# Side-chain replacements in a minibinder against a bacterial cupin protein

The target was a bacterial cupin domain-containing protein: MQPINISKQVGSKKLFENEKVVLWDFELDVGAETQLHTHERSYVWYTIQGSSLQVLDKDGRDCGTLEVPTGSVFELNVENDVIEVISQVGQGAKVPATHTAKNVGSSIYREILVEFK

The starting design was a helical minibinder of 92 residues: QSSKELALERADELVAKLVAAKSLDDEREALKDYVINSLKKVPDKDLEALLQRMIGYQKKFEDLVAQGVNAGKNFRIAQIAKIIVDIIKNMQ

Backbone model:
Amino acid sequence: MQPINISKQVGSKKLFENEKVVLWDFELDVGAETQLHTHERSYVWYTIQGSSLQVLDKDGRDCGTLEVPTGSVFELNVENDVIEVISQVGQGAKVPATHTAKNVGSSIYREILVEFK
Amino acid sequence: QSSKELALERADELVAKLVAAKSLDDEREALKDYVINSLKKVPDKDLEALLQRMIGYQKKFEDLVAQGVNAGKNFRIAQIAKIIVDIIKNMQ
Repeated sequence: MQPINISKQVGSKKLFENEKVVLWDFELDVGAETQLHTHERSYVWYTIQGSSLQVLDKDGRDCGTLEVPTGSVFELNVENDVIEVISQVGQGAKVPATHTAKNVGSSIYREILVEFK
Repeated sequence: QSSKELALERADELVAKLVAAKSLDDEREALKDYVINSLKKVPDKDLEALLQRMIGYQKKFEDLVAQGVNAGKNFRIAQIAKIIVDIIKNMQ
């Protein structure tokens, strides 16, 4: 058995960080899957270019597919190892805070993500 | 030029670039450049003035969407203004 590595990197490249926020650039090619990572902070994102994102838990189980439209703003509350989508778009969706995301849509996915410290 | 005047000028430049943008790639680069080169450098004392300017832009573009004026693009501009408002509120 191999140990599970869980990253705290929630995006592709950190754009800046201060005492209150961390901003990330994030992109994911069609068919690509992120590394296993955990969200410890509530966050929002602006969807630069949308797609369909399948969420998989730490065991590779399918946790659902989130449809993310271009130009949308998603707001996500993180509490007790669960992420809940609280924005009007995607409202009520829940996934585990530790997961991977896979681009199962037809275009590259791009967003700017903001974590709240 | 004061730091407040600079911060407001850079926000106005962002919005002008978004209005002029011809593609999603242009919008992406304008937003990323603003975040990297302008927003992160805004002193705490100037955040409230910047916040009010961006709230004004959000409302302006939401009103254009409600009027049916270039609704797809103006919706995206309003949403970009919204995320910047959210960032500033949480930096205060």

The site lay mostly on the target's β-strands. It offered a nonpolar surface that included Leu15, Phe16, Val21, Leu23, Val44, Tyr46, Ile48, Val73, Ile112, Val114 and Phe116, together with the charged side chains of Lys20, Asp25, Glu27, Glu75 and Arg110. The binder met this surface chiefly through its second and fourth helices.

All structures and changes in binding described here were predicted by computation rather than measured. Each round made one replacement in the parent sequence, meaning the best binder so far, and ranked the variant against it.

## Round 1: Leu31Phe

Leu31Phe ranked far lower than the parent sequence and was dropped. The leucine, on helix 2, had rested against the target's Tyr46, whereas the variant could not be placed on the target with confidence. Phenylalanine is also nonpolar, but its larger, rigid ring may not have fitted the available space.

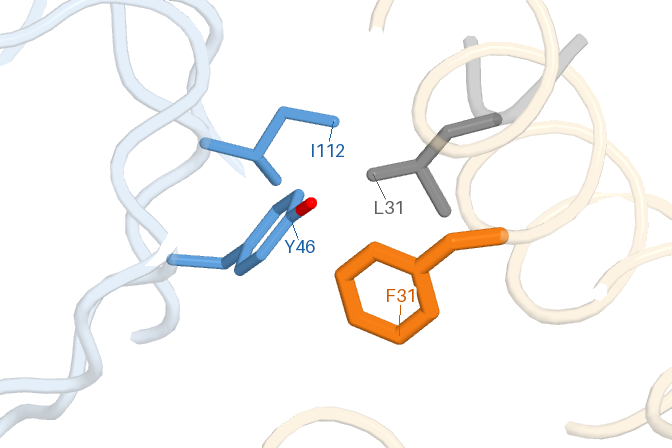
Leu31Phe beside target Tyr46 and Ile112, with the old side chain in gray, the new one in orange and target residues in blue. Only one of the repeated predictions is pictured each time, with dashes for its possible hydrogen bonds; the discussion ignores those that don't recur across predictions.

## Round 2: Gln79Leu

Gln79Leu, on helix 4, also ranked far lower. The glutamine had lain against the target's Tyr46 and Val73, and with leucine no reliable arrangement of the complex emerged. Leucine is similar in size but its side chain cannot form hydrogen bonds, which suggested that the polar amide mattered here.

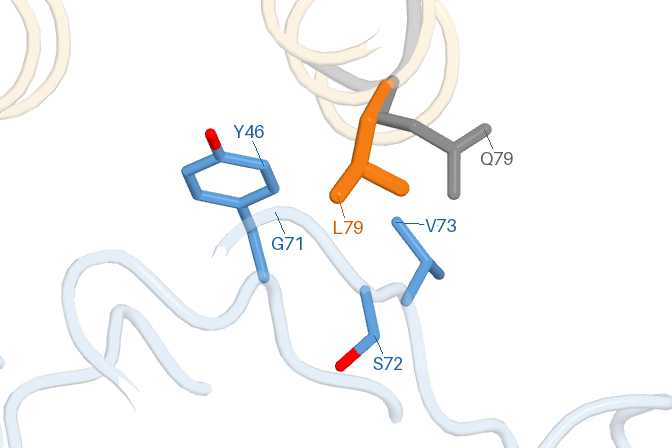
Gln79Leu, with the variant laid onto the earlier design's pose, near target Tyr46, Gly71, Ser72 and Val73.

## Round 3: Ile80Gly

With Ile80Gly, the design fell far below the parent sequence. This helix 4 isoleucine had also touched the target's Tyr46, and without it the binder's placement became uncertain. Glycine both removes a nonpolar side chain and tends to destabilize helices, so either effect could have been responsible.

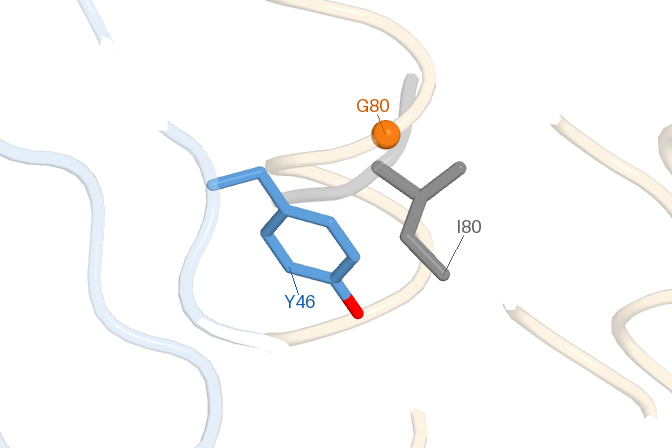
Ile80Gly next to target Tyr46.

## Round 4: Leu24Val

Leu24Val ranked far lower too, leaving the starting design as the parent sequence. The leucine had reached from helix 2 to Thr70 in a target loop, and the variant gave no dependable contacts to compare. Valine is shorter and branches close to the backbone, so it may have lost reach while suiting the helix less well.

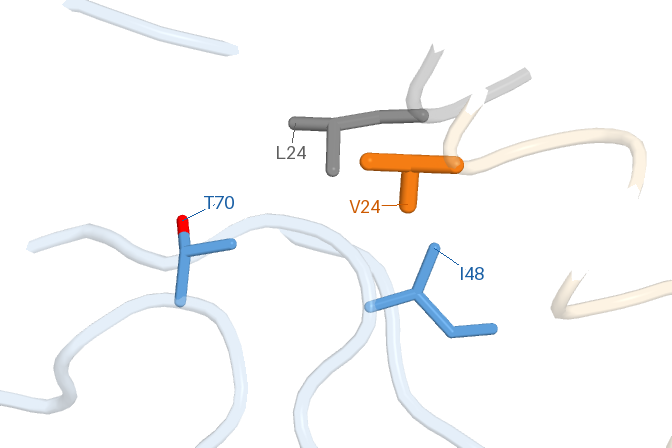
Leu24Val with target Ile48 and Thr70.

## Round 5: Lys40Phe

Lys40Phe ranked far higher and became the new parent sequence. The lysine, on helix 2, had touched only the target's Phe16. Phenylalanine kept that neighbor and added Val21, Leu23 and Val114. The likely benefit was that an aromatic ring covered a hydrophobic patch poorly suited to a charged side chain.

Nearby contacts shifted as well. The binder's Ile36 reached target Phe16 and Leu23, and its Asp44 formed a salt bridge with target Lys20, although its Val35 lost touch with Phe16.

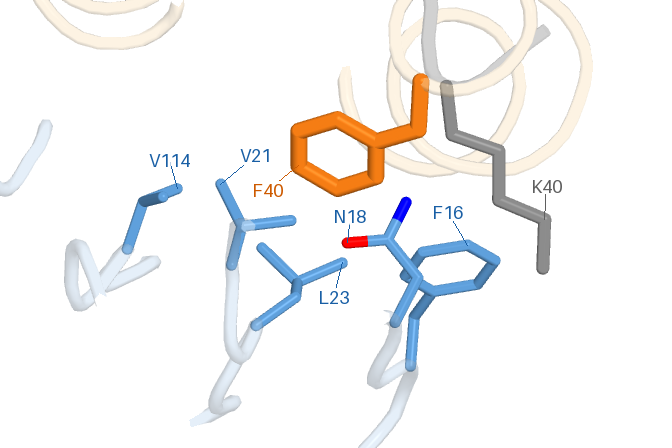
Lys40Phe, with the old binder laid onto the new pose, among target Phe16, Asn18, Val21, Leu23 and Val114.

## Round 6: Glu27Trp

Glu27Trp sent the design far down the ranking and was discarded. The binder's Glu27, on helix 2, had only grazed target Tyr46, yet the tryptophan variant had no trustworthy predicted placement. Losing so faint a contact hardly explained the result. The bulky indole may instead have crowded the interface.

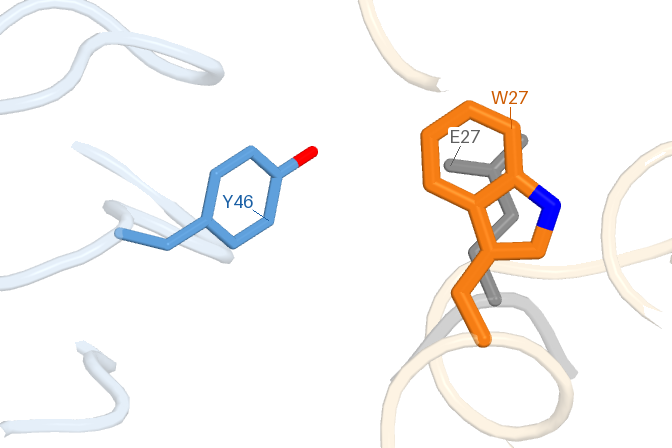
The binder's Glu27Trp replacement beside target Tyr46.

## Round 7: Leu31Gln

The Leu31Gln variant ranked far lower. In the parent sequence, the leucine now touched both Tyr46 and Ile112 of the target, while glutamine retained only Tyr46. A polar amide probably paid a price for giving up water in these nonpolar surroundings. Together with round 1, this suggested that position 31 was sensitive to both shape and polarity.

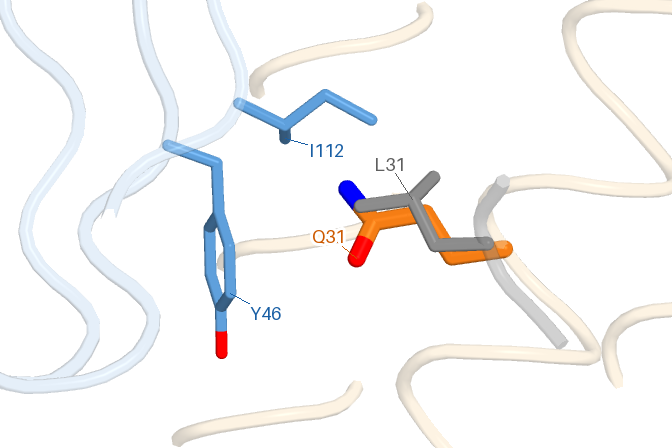
Leu31Gln with target Tyr46 and Ile112.

## Round 8: Ile80Phe

Ile80Phe ranked lower and was not kept. The ring still met target Tyr46, as isoleucine had, but the binder's Leu31 lost its contact with that tyrosine and its Arg28 lost a salt bridge to target Asp25. The extra bulk may have disturbed how the two helices sat on the strands. Isoleucine thus appeared to fit better than either a larger ring or glycine.

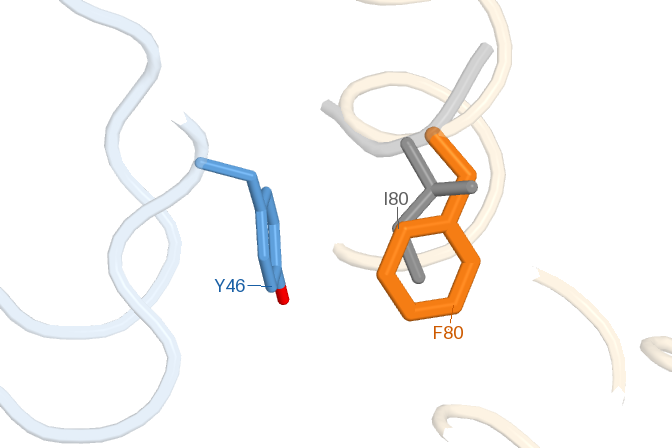
Ile80Phe next to target Tyr46.

## Round 9: Asp86Ile

Asp86Ile ranked higher and was carried forward, giving a parent sequence with Lys40Phe + Asp86Ile. The aspartate, on helix 4, had held its negative charge close to the target's Glu75. Isoleucine stayed in contact with Glu75 and also reached target Val44, so it plausibly relieved repulsion while adding nonpolar packing.

Elsewhere, the binder's Leu24 met target Thr70 and its Met91 met target Lys20. The binder's Lys82 lost both its contact with target Val73 and its salt bridge to Glu75, a loss the design evidently could absorb.

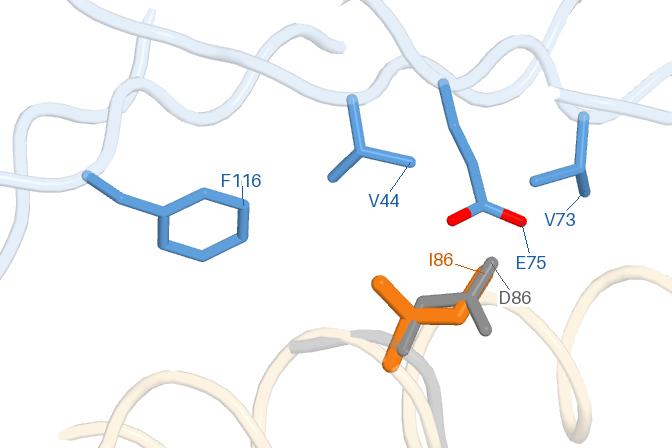
Asp86Ile among target Val44, Val73, Glu75 and Phe116.

## Round 10: Asn90Phe

Asn90Phe ranked about level with the parent sequence, which was retained. Near the end of helix 4, asparagine had touched target Phe116, and phenylalanine added Lys20 and Val21. The binder's Met91 lost its own contact with Val21, however, so the ring may simply have taken over surface that a neighbor already covered.

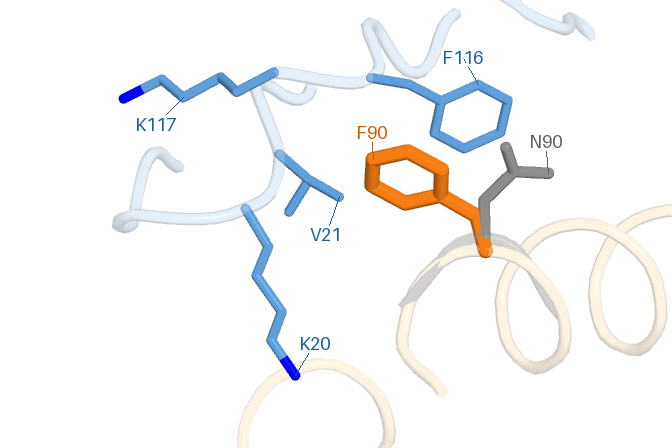
Asn90Phe near target Lys20, Val21, Phe116 and Lys117.

## Round 11: Arg28Ile

Arg28Ile left the ranking essentially unchanged and was not adopted. The helix 2 arginine had mixed surroundings on the target: a salt bridge with Asp25, contact with Ile48 and the like charge of Arg110 nearby. Isoleucine touched Ile48 and Tyr46, giving up attraction and repulsion together, and those effects may have cancelled. Among other shifts, the binder's Leu31 lost contact with Tyr46 and its Lys32 gained target Leu15.

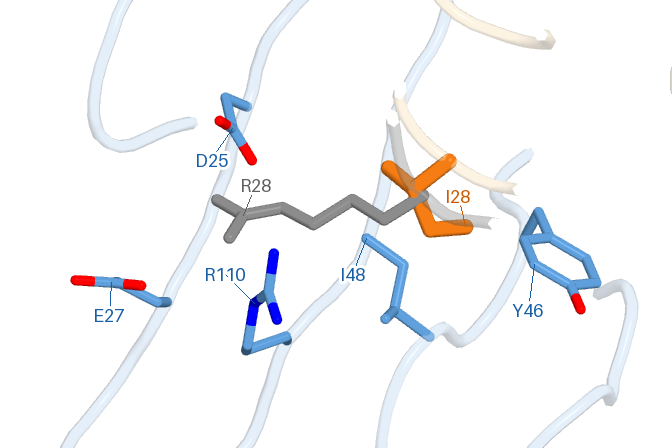
Arg28Ile with target Asp25, Glu27, Tyr46, Ile48 and Arg110.

## Round 12: Leu24Phe

Leu24Phe roughly tied with the parent sequence, so leucine stayed. Phenylalanine preserved the contact with target Thr70 and extended to Gln49. Both are polar residues, which may have offered a larger hydrophobic group little reward. Set beside valine in round 4, the result suggested that this position tolerated added bulk better than a short, β-branched side chain.

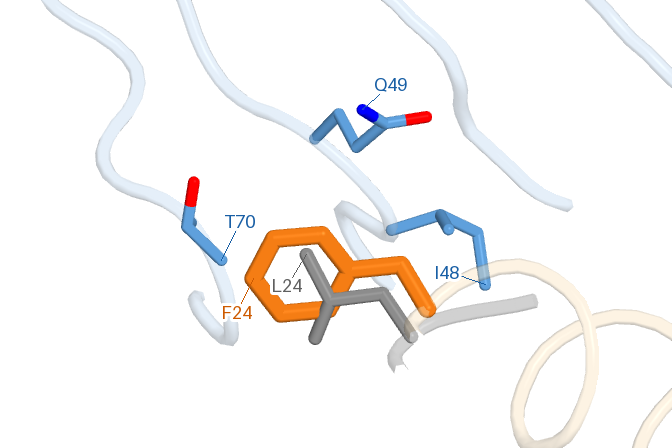
Leu24Phe beside target Ile48, Gln49 and Thr70.

## Round 13: Arg28Val

Arg28Val ranked about the same and was set aside. Valine kept the contact with target Ile48 but lacked arginine's salt bridge to target Asp25. Meanwhile, the binder's own Asp25 paired with target Arg110. That new pair and the removal of a like charge may have made up for the loss.

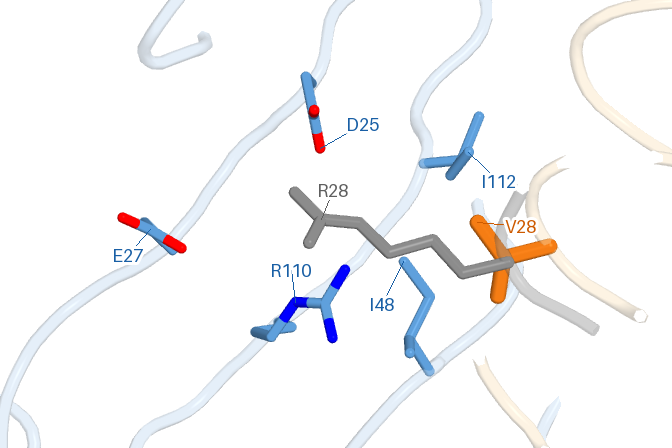
Arg28Val among target Asp25, Glu27, Ile48, Arg110 and Ile112.

## Round 14: Arg28Met

Arg28Met made no clear difference to the rank, and arginine remained. Like valine, methionine touched target Ile48 and gave up the original salt bridge, while the binder's Asp25 paired with target Arg110. Three differently shaped nonpolar residues had now matched arginine, implying a permissive position, with the Ile48 contact common to all.

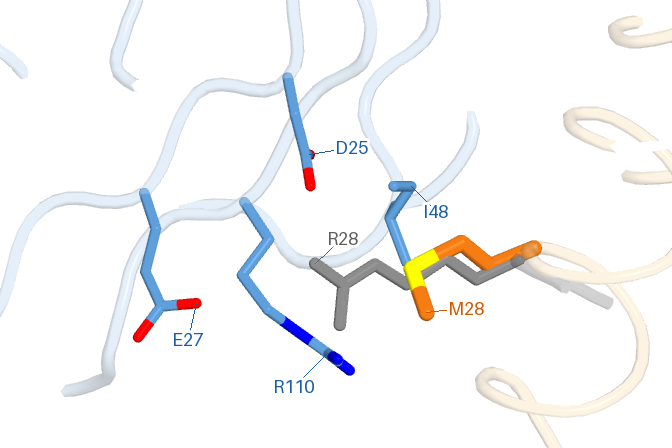
Arg28Met near target Asp25, Glu27, Ile48 and Arg110.

## Round 15: Ile36Glu

The Ile36Glu variant ranked on a par with the parent sequence and was not taken forward. On helix 2, isoleucine had touched target Leu15, Phe16 and Leu23, whereas glutamate reached only Leu15. The contacts did not explain why this loss was tolerated, though the carboxylate may have remained exposed to water.

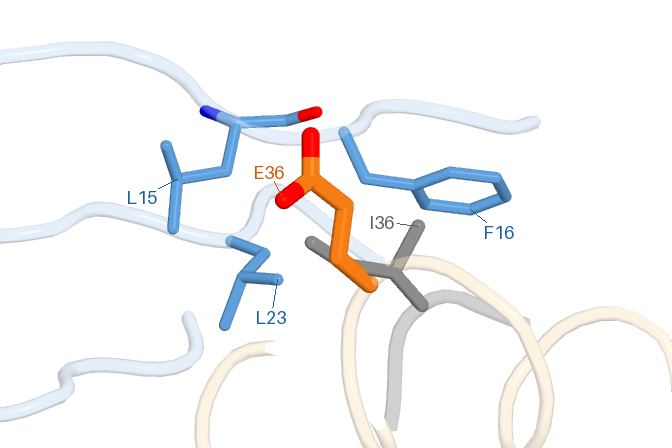
Ile36Glu with target Leu15, Phe16 and Leu23.

## Round 16: Ile86Tyr

Ile86Tyr ranked neither clearly higher nor lower, so isoleucine was kept. Tyrosine maintained the contacts with target Val44 and Glu75 and added Phe116, while the binder's Leu24 lost target Thr70. The tie suggested that shedding aspartate's charge and reaching Val44 mattered more than the exact side chain.

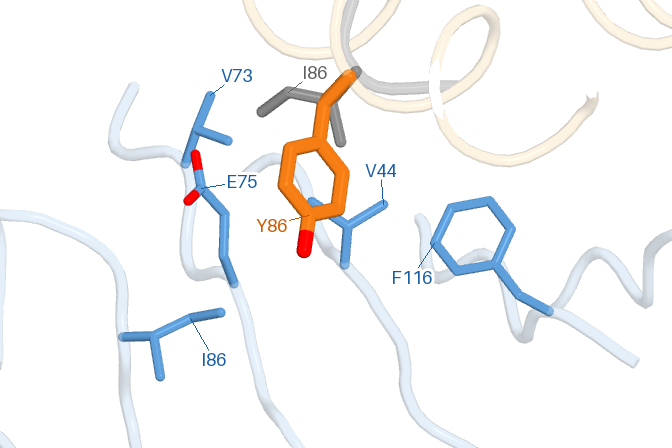
The binder's Ile86Tyr replacement beside target Val44, Val73, Glu75 and Phe116.

## The highest-ranked design

The best design overall carried Lys40Phe + Asp86Ile and ranked far higher than the start, with a confidently predicted interface.

Its sequence was: QSSKELALERADELVAKLVAAKSLDDEREALKDYVINSLFKVPDKDLEALLQRMIGYQKKFEDLVAQGVNAGKNFRIAQIAKIIVIIIKNMQ

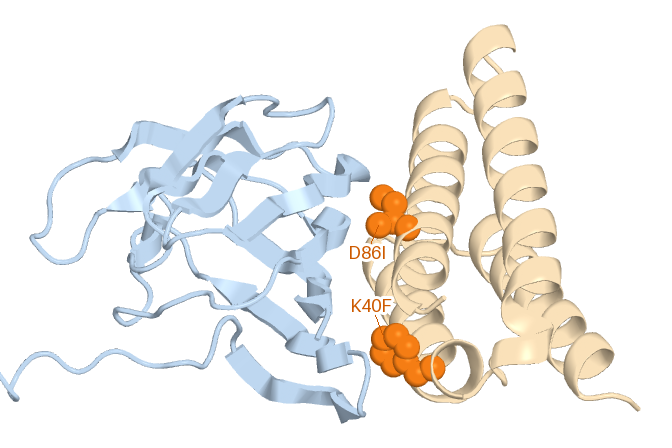
The whole final complex, with the target in pale blue, the binder in pale orange and side chains that differ from the start as orange spheres.

## What this target wants from a binder

The predictions favored two helices laying well-fitted nonpolar side chains across the target's strands. The largest gain came from phenylalanine at binder position 40, over target Phe16, Val21, Leu23 and Val114. At binder position 86, they favored an uncharged residue, isoleucine or tyrosine, that could reach target Val44 without repelling Glu75.

Around target Tyr46, the predictions preferred the binder's medium-sized aliphatic Leu31 and Ile80, along with Gln79, which in the final model hydrogen-bonded to the backbone of target Gly71. Binder position 24 accepted leucine or phenylalanine. The binder's Val35, Ile83 and Ile87 supplied further nonpolar contacts, and its Lys32 and Asp44 formed salt bridges with target Asp25 and Lys20, but none of these was varied. Binder positions 28, 36 and 90 tolerated the replacements tried without improving.

For predicted binding, the choices to avoid in the binder were aromatic bulk at 27, 31 or 80, glutamine at 31, glycine at 80, leucine at 79, valine at 24, lysine at 40 and a negative charge at 86. Extra contacts alone did not reliably raise the rank. Both gains came where a poorly matched charge gave way to a side chain that suited the nonpolar surface beside it.